An aspartate in a loop, with a second aspartate just before it and a valine and a leucine just after, marks the place where acidic and greasy surfaces meet on this target, a polymerase nucleotidyl transferase domain-containing protein from Cyanobacteriota.

The target sequence: MEGSCPPTTSTVAAIRRRKRDQRIVLLRQQASALLMDHPNAHLWLFGSWARGDWDAFSDVDLLAIAPSRGEANRLAEAVLEAGMADDVLALSDQEWQERRTGDDPYWRAIGRDALRLSQP

The starting binder, a nanobody: QVQLVETGGGLVQAGGSLRLSCAASGSSFRTYTMGWFRQAPGKEREFVATINYSGRRIYYADSVKGRFTISRDNGKNMVYLQMHSLKPEDTAIYYCAAGQGFSFRSESGVDYWGQGTQVTVSS

A model of the two together, with the target as the first chain:
């Protein structure tokens, strides 16, 4: 009978990628359902799940983006009401573009790492 | 159209305590990150604390960590800063702020500022 060995670093990385991919599939399904009521809006994942450095206690962080801040706020409230995320930021399309291409290191990091959940 | 009004500032002796309040009115308050900044005479306005809507994600400036506590009451649209063990270097105008994801050292993402309330800590 062949004994088991502890996973190698590359095996751990593969398991983590699979768990992250499974979470993202679930989030995309939830986003698709929610966005049926929010035309021209979209959702982005950011934070540790988007970066890949998540753990079992990591928050799900989303960006709610829409043509106006008001529409984005309504989507963000719907996301929180549905229990889909632990933290939701709301921006207009213009604000999102300005933030992720601007000078603020916080927003540049989010813009670099964010993953769109509402892709076809 | 969010309005922020701070109260609770005043004169206090070193080692004393104060509680600042910020009343928010207007649009939905729920999706905003709330926070406190302060500006001492002759210095740049600096970050003090932030709190997300649920109260689960809280950050403090190193200079106040362990002495100040931020909290919020979403039912009353209130944000609080409980200050203990006050030092003369805490003397400043304290500003309530509301915005999206503003960082520890950046005013970027702050949409609304209050008028400020003076805190003076005498030695």

That aspartate is D87, with numbering sequential along each chain rather than by an antibody scheme. At the start, the binder's CDR1 loop lies against the target helix bearing N73 and E77, CDR2 reaches the acidic loops, and CDR3 meets the strand at A90 and L91.

Every structure and change in binding here is a computed prediction, and nothing is measured. Each step edits the reference, the best binder so far.

## Step 1: Two valines

What do T31->V and Q100->V do? They are predicted to strengthen binding, and the variant becomes the reference. Position 31 gives up a hydrogen bond to target N73 but still touches A76. Position 100 trades its hold on target A90 for L89 and W107, keeping L91. Valine plausibly suits this hydrophobic patch, though neither edit is tested alone.

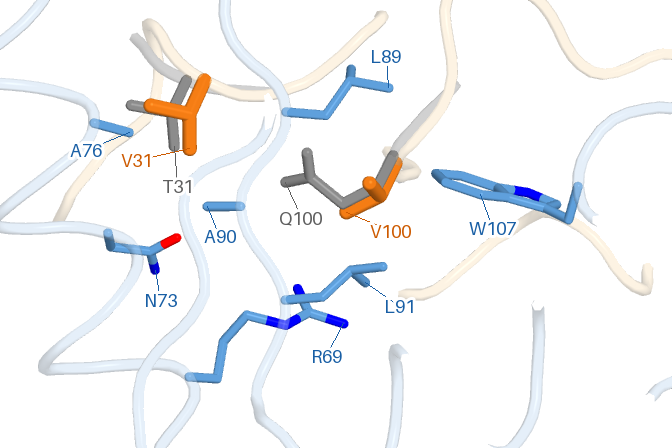
Q100->V and T31->V near target A76, L89, L91 and W107, with old side chains gray, new ones orange and target residues blue. In every panel, a dashed line is a polar contact in that particular model; the description keeps to bonds found in a majority of the models.

## Step 2: Threonine and tyrosine

How about N52->T with V100->Y? The result is expected to be a much weaker binder. In the reference, N52 hydrogen-bonds to target D87 and V100 sits in the hydrophobic patch. The variant cannot be placed reliably, so crowding by tyrosine is only a guess.

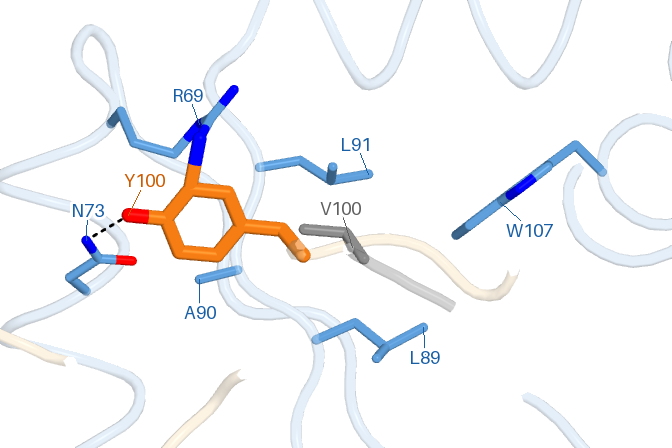
V100->Y beside target L89, A90, L91 and W107.

## Step 3: Positions 54 and 101

What follows from S54->Y and G101->S? They are predicted to destabilize the complex severely. Tyrosine reaches target L80 and D86 but forfeits serine's hydrogen bonds to D87, a likely cost. S101 only grazes the target, as glycine does, while neighboring F102 loses its backbone bond to target Y106.

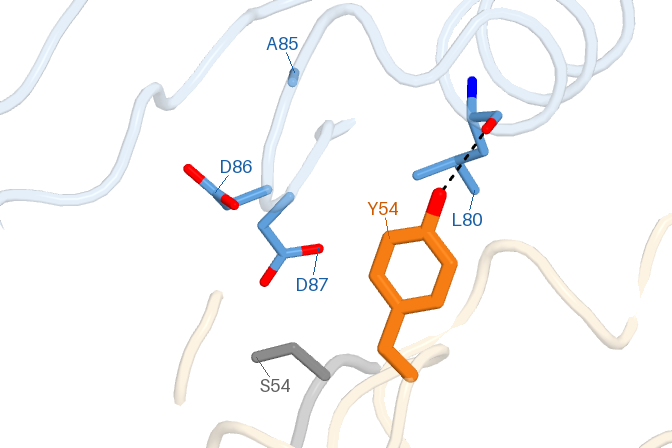
S54->Y with target L80, D86 and D87.

## Step 4: Glycine and valine

And N52->G with F102->V? Predicted binding is far weaker, and no dependable bound arrangement emerges. Glycine has no side chain to offer target D87, and valine probably cannot cover the surface that F102 spans, across target F46, D61, D87 and L89.

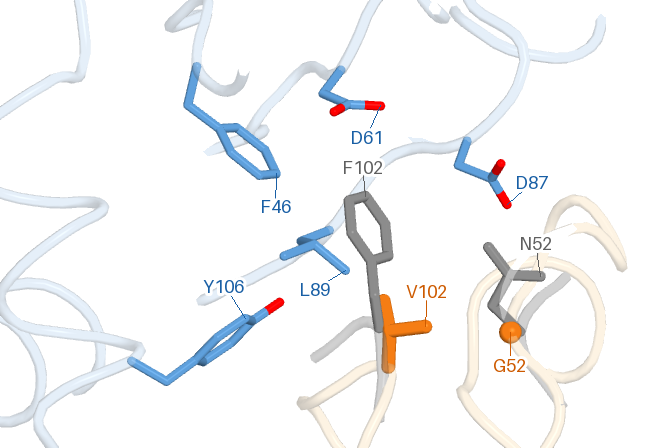
F102->V and N52->G, overlaid on the earlier pose, near target F46, D61, D87 and L89.

## Step 5: Lysine and leucine

How do Y53->K and V100->L fare? They are predicted to weaken binding greatly. The edits replace the ring resting on target L80 and enlarge the side chain facing L89, L91 and W107. With the variant's placement uncertain, either could be responsible.

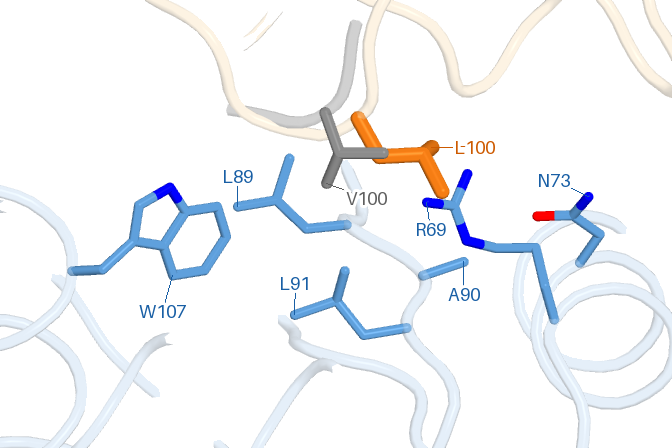
V100->L, overlaid on the earlier pose, near target L89, L91 and W107.

## Step 6: Serine and arginine

What comes of N52->S and G109->R? This design is expected to be a stronger binder, and both edits carry forward. Serine keeps the hydrogen bond to target D87. Where glycine has no lasting contact, arginine forms a salt bridge with target D104 and lies against Y106, a natural fit for its flat, charged tip. Binder S54, R57 and F102 also gain packing, so the benefit may be shared.

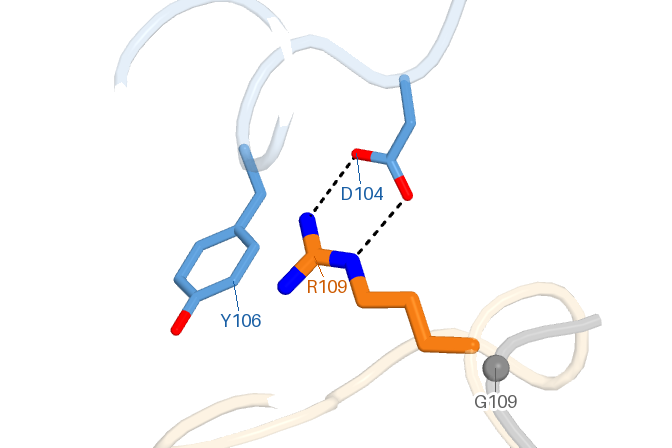
G109->R with target D104 and Y106.

## Step 7: Positions 101 and 109

Where do G101->V and R109->H lead? To a much less stable predicted complex. Valine gains contact with target Y106 and W107, but binder V100 loses L89. Histidine hydrogen-bonds to target D104 without the salt bridge or Y106 packing, and binder R30 loses its salt bridge to target E81. The new packing apparently cannot repay these losses.

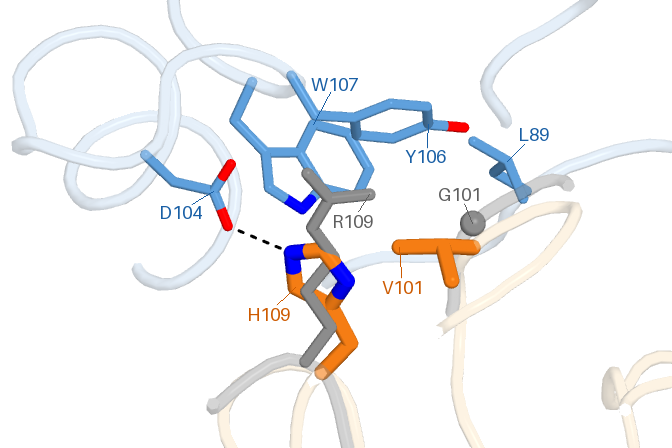
R109->H and G101->V among target L89, D104, Y106 and W107.

## Step 8: Close chemical relatives

Do Y53->F and R56->K change anything? Predicted binding stays about level, and the reference stands. Phenylalanine touches target L80 as tyrosine does, and lysine keeps the salt bridges to D59 and D86. Positive charge seems to be what counts at 56.

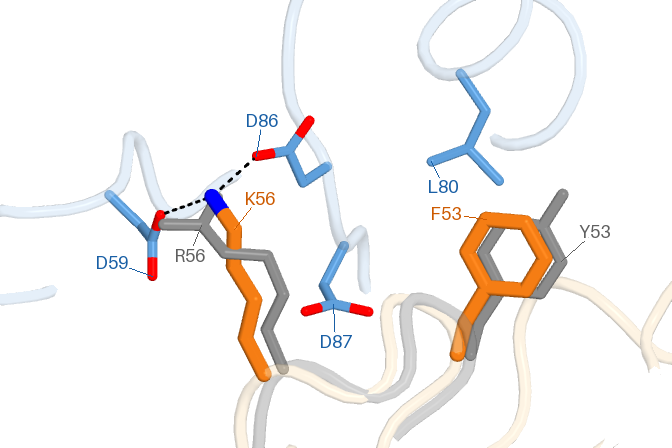
Y53->F and R56->K with target D59, L80, D86 and D87.

## Step 9: Positions 30 and 53

What happens with R30->Y and Y53->K? A far weaker binder is expected, with no trustworthy placement. Tyrosine cannot reproduce R30's salt bridge to target E81, and lysine again replaces the ring against L80. Both K53 variants fare badly, but each carries a second edit.

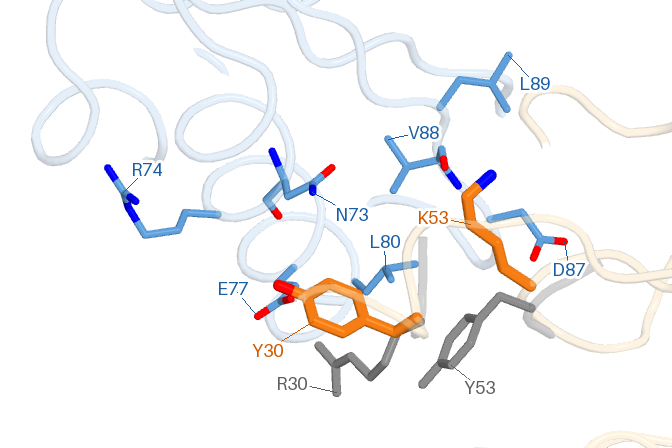
Y53->K and R30->Y, overlaid on the earlier pose, near target E77, L80 and D87.

## Step 10: Moving a charge

What if S54->K accompanies R56->N? The pair is predicted to weaken binding sharply. Lysine makes a salt bridge with target D86 but drops serine's bonds to D87. Asparagine offers hydrogen bonds to target D59 and D87 in place of arginine's salt bridges, and binder Y53 loses its backbone bond to D87. A nearby charge seems no substitute for the original network.

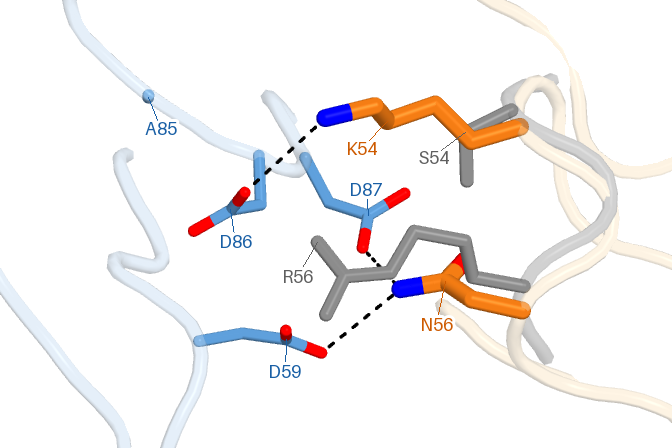
S54->K and R56->N beside target D59, D86 and D87.

## Step 11: Histidine and leucine

How does the design take S52->H and G101->L? The complex is predicted to be heavily destabilized, and its geometry is uncertain. S52 bonds to target D87 and G101 skims L89, Y106 and W107, so larger residues may lack room.

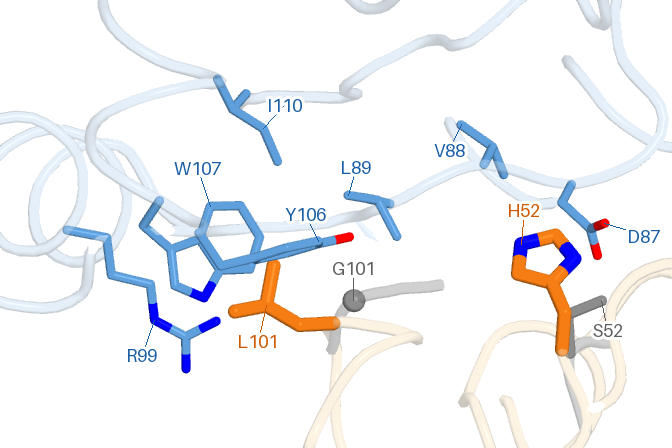
G101->L and S52->H, overlaid on the earlier pose, near target D87, L89, Y106 and W107.

## Step 12: Methionine and lysine

What about F102->M and R109->K? Binding is expected to be much weaker. Methionine keeps target D87 and L89 but lets go of F46, D61 and V88. Lysine retains the salt bridge to target D104 without touching Y106. Both edits remove flat groups, whose broad contact probably matters.

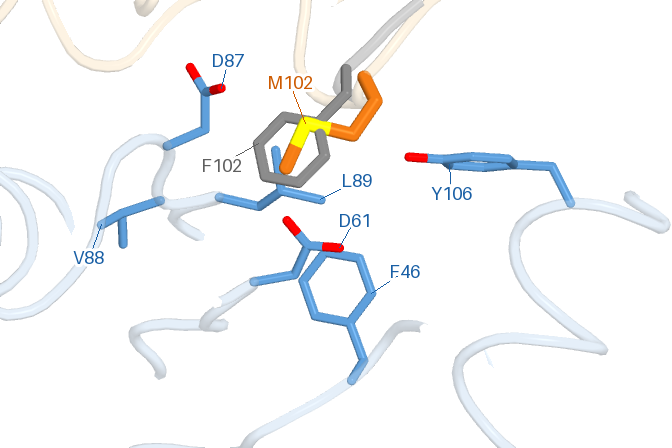
F102->M with target F46, D61, D87, V88 and L89.

## Step 13: Positions 53 and 57

What do Y53->G and R57->H bring? They are predicted to stabilize the complex, giving a new reference. Glycine keeps the backbone bond to target D87 but leaves L80, and histidine gives up salt bridges to D59 and D61. Binder F102 also loses target V88. In return, binder R30 settles against target L80, and binder Y32 bonds to target N73. Removing the ring may let CDR1 seat better, though the contacts do not fully explain the gain.

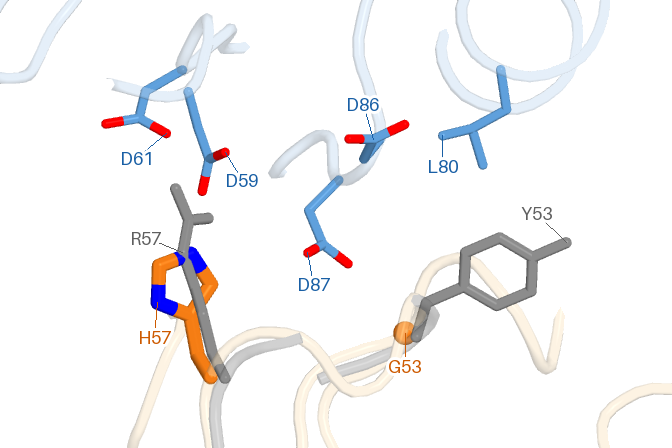
R57->H and Y53->G near target D59, D61, L80 and D87.

## Step 14: Neighboring aromatics

Do F102->W and S103->Y shift the balance? Predicted binding is essentially unchanged, so neither is kept. Tryptophan adds target V88, and tyrosine leans on Y106. Meanwhile binder R109 leaves Y106 and sits near the like-charged target R99, and binder Y32 loses a bond to target R69. Gains and losses may cancel.

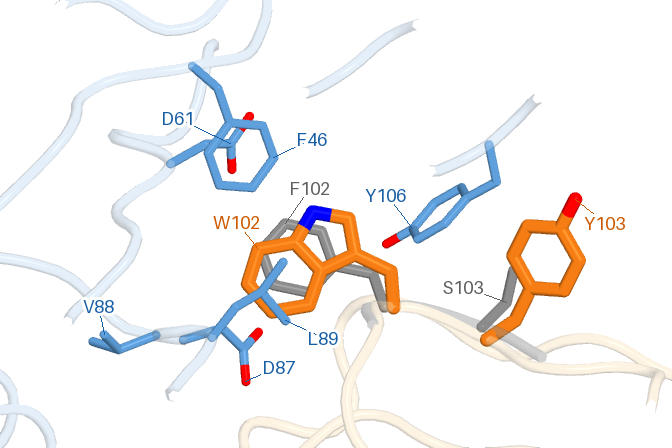
F102->W and S103->Y with target F46, V88, L89 and Y106.

## Step 15: Positions 102 and 105

And F102->W with R105->Y? The variant is expected to bind about as well as the reference, which stays. Tryptophan exchanges target D61 for V88, while neither residue at 105 holds a steady contact. Either aromatic seems acceptable at 102.

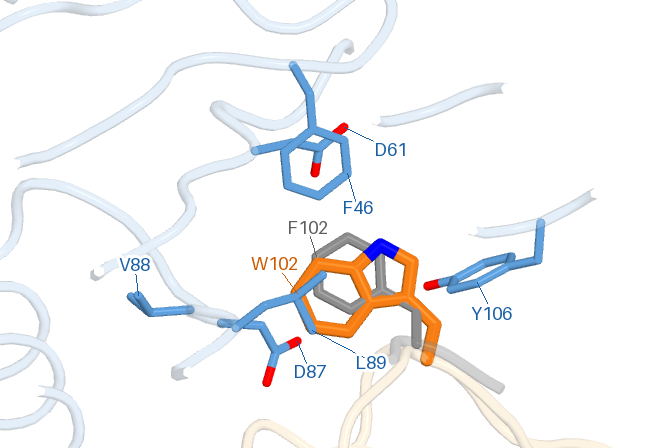
F102->W among target F46, D61, V88 and L89.

## Step 16: Two phenylalanines

What is the effect of G53->F and R56->F? They are predicted to destabilize the complex greatly. F53 regains target L80, but binder Y32 loses its bond to target N73. F56 touches target D59 and D86 with no charge to pair with them, probably a costly swap.

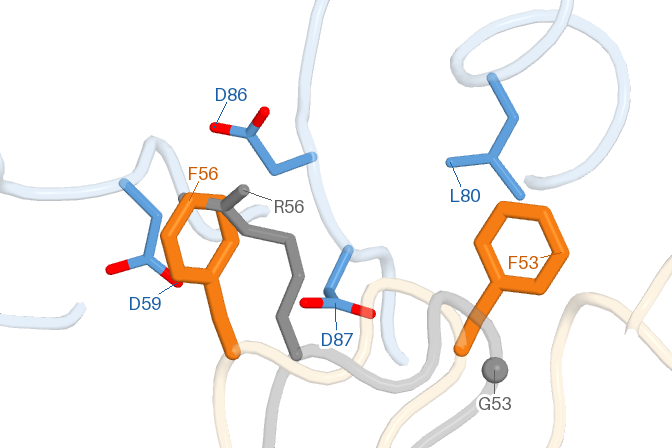
R56->F and G53->F beside target D59, L80, D86 and D87.

## Step 17: Positions 53 and 105

How does G53->F do alongside R105->Y? A weaker binder is expected. Contact with target L80 again comes with loss of Y32's bond to target N73, while binder position 105 stays unengaged. The milder drop suggests that R56->F adds its own penalty in step 16.

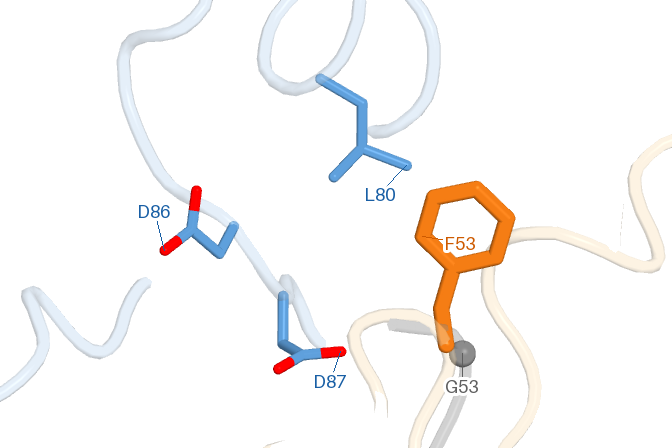
G53->F with target L80, D86 and D87.

## Step 18: Phenylalanine and tryptophan

What does G53->F do together with F102->W? The combination is predicted to weaken binding, and the reference holds. Tryptophan packs as in step 15, and binder Y32 once more loses target N73, despite added packing by binder V31 and R56. Since the other W102 variants hold level, F53 is the likelier cause.

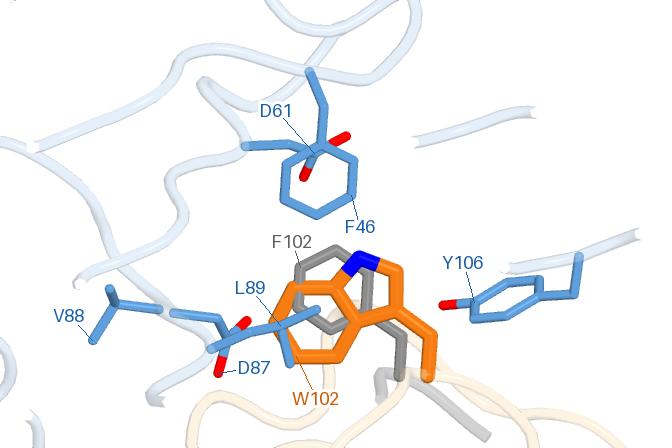
F102->W near target F46, D87, V88, L89 and Y106.

## What this target wants

The best design comes from step 13 and is expected to be a far stronger binder than the start. It has a confidently modelled interface and carries T31->V, N52->S, Y53->G, R57->H, Q100->V and G109->R.

Its sequence: QVQLVETGGGLVQAGGSLRLSCAASGSSFRVYTMGWFRQAPGKEREFVATISGSGRHIYYADSVKGRFTISRDNGKNMVYLQMHSLKPEDTAIYYCAAGVGFSFRSESRVDYWGQGTQVTVSS

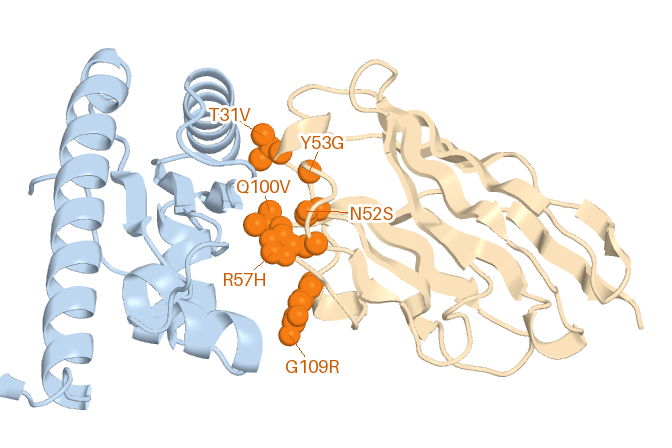
The final complex, with the target pale blue, the binder pale orange and side chains that differ from the start as orange spheres.

In CDR2, the predictions favor small residues, S52, G53 and S54, hydrogen-bonding to target D87, plus arginine or lysine at 56 for target D59 and D86. Salt bridges from position 57 appear dispensable.

In CDR3, they favor a compact valine at 100 against target L89, L91 and W107, glycine at 101, an aromatic at 102 over target F46 and L89, and arginine at 109 for target D104 and Y106. Binder D111 pairs with target R69 and R99, while S28, R30, V31 and Y32 of CDR1 line the target helix.

Since all edits come in pairs, the warnings are inferences. The predictions disfavor bulk at 52, 54, 100 and 101, phenylalanine in place of G53, a neutral residue at 56, and giving up the ring at 102 or the arginine at 109.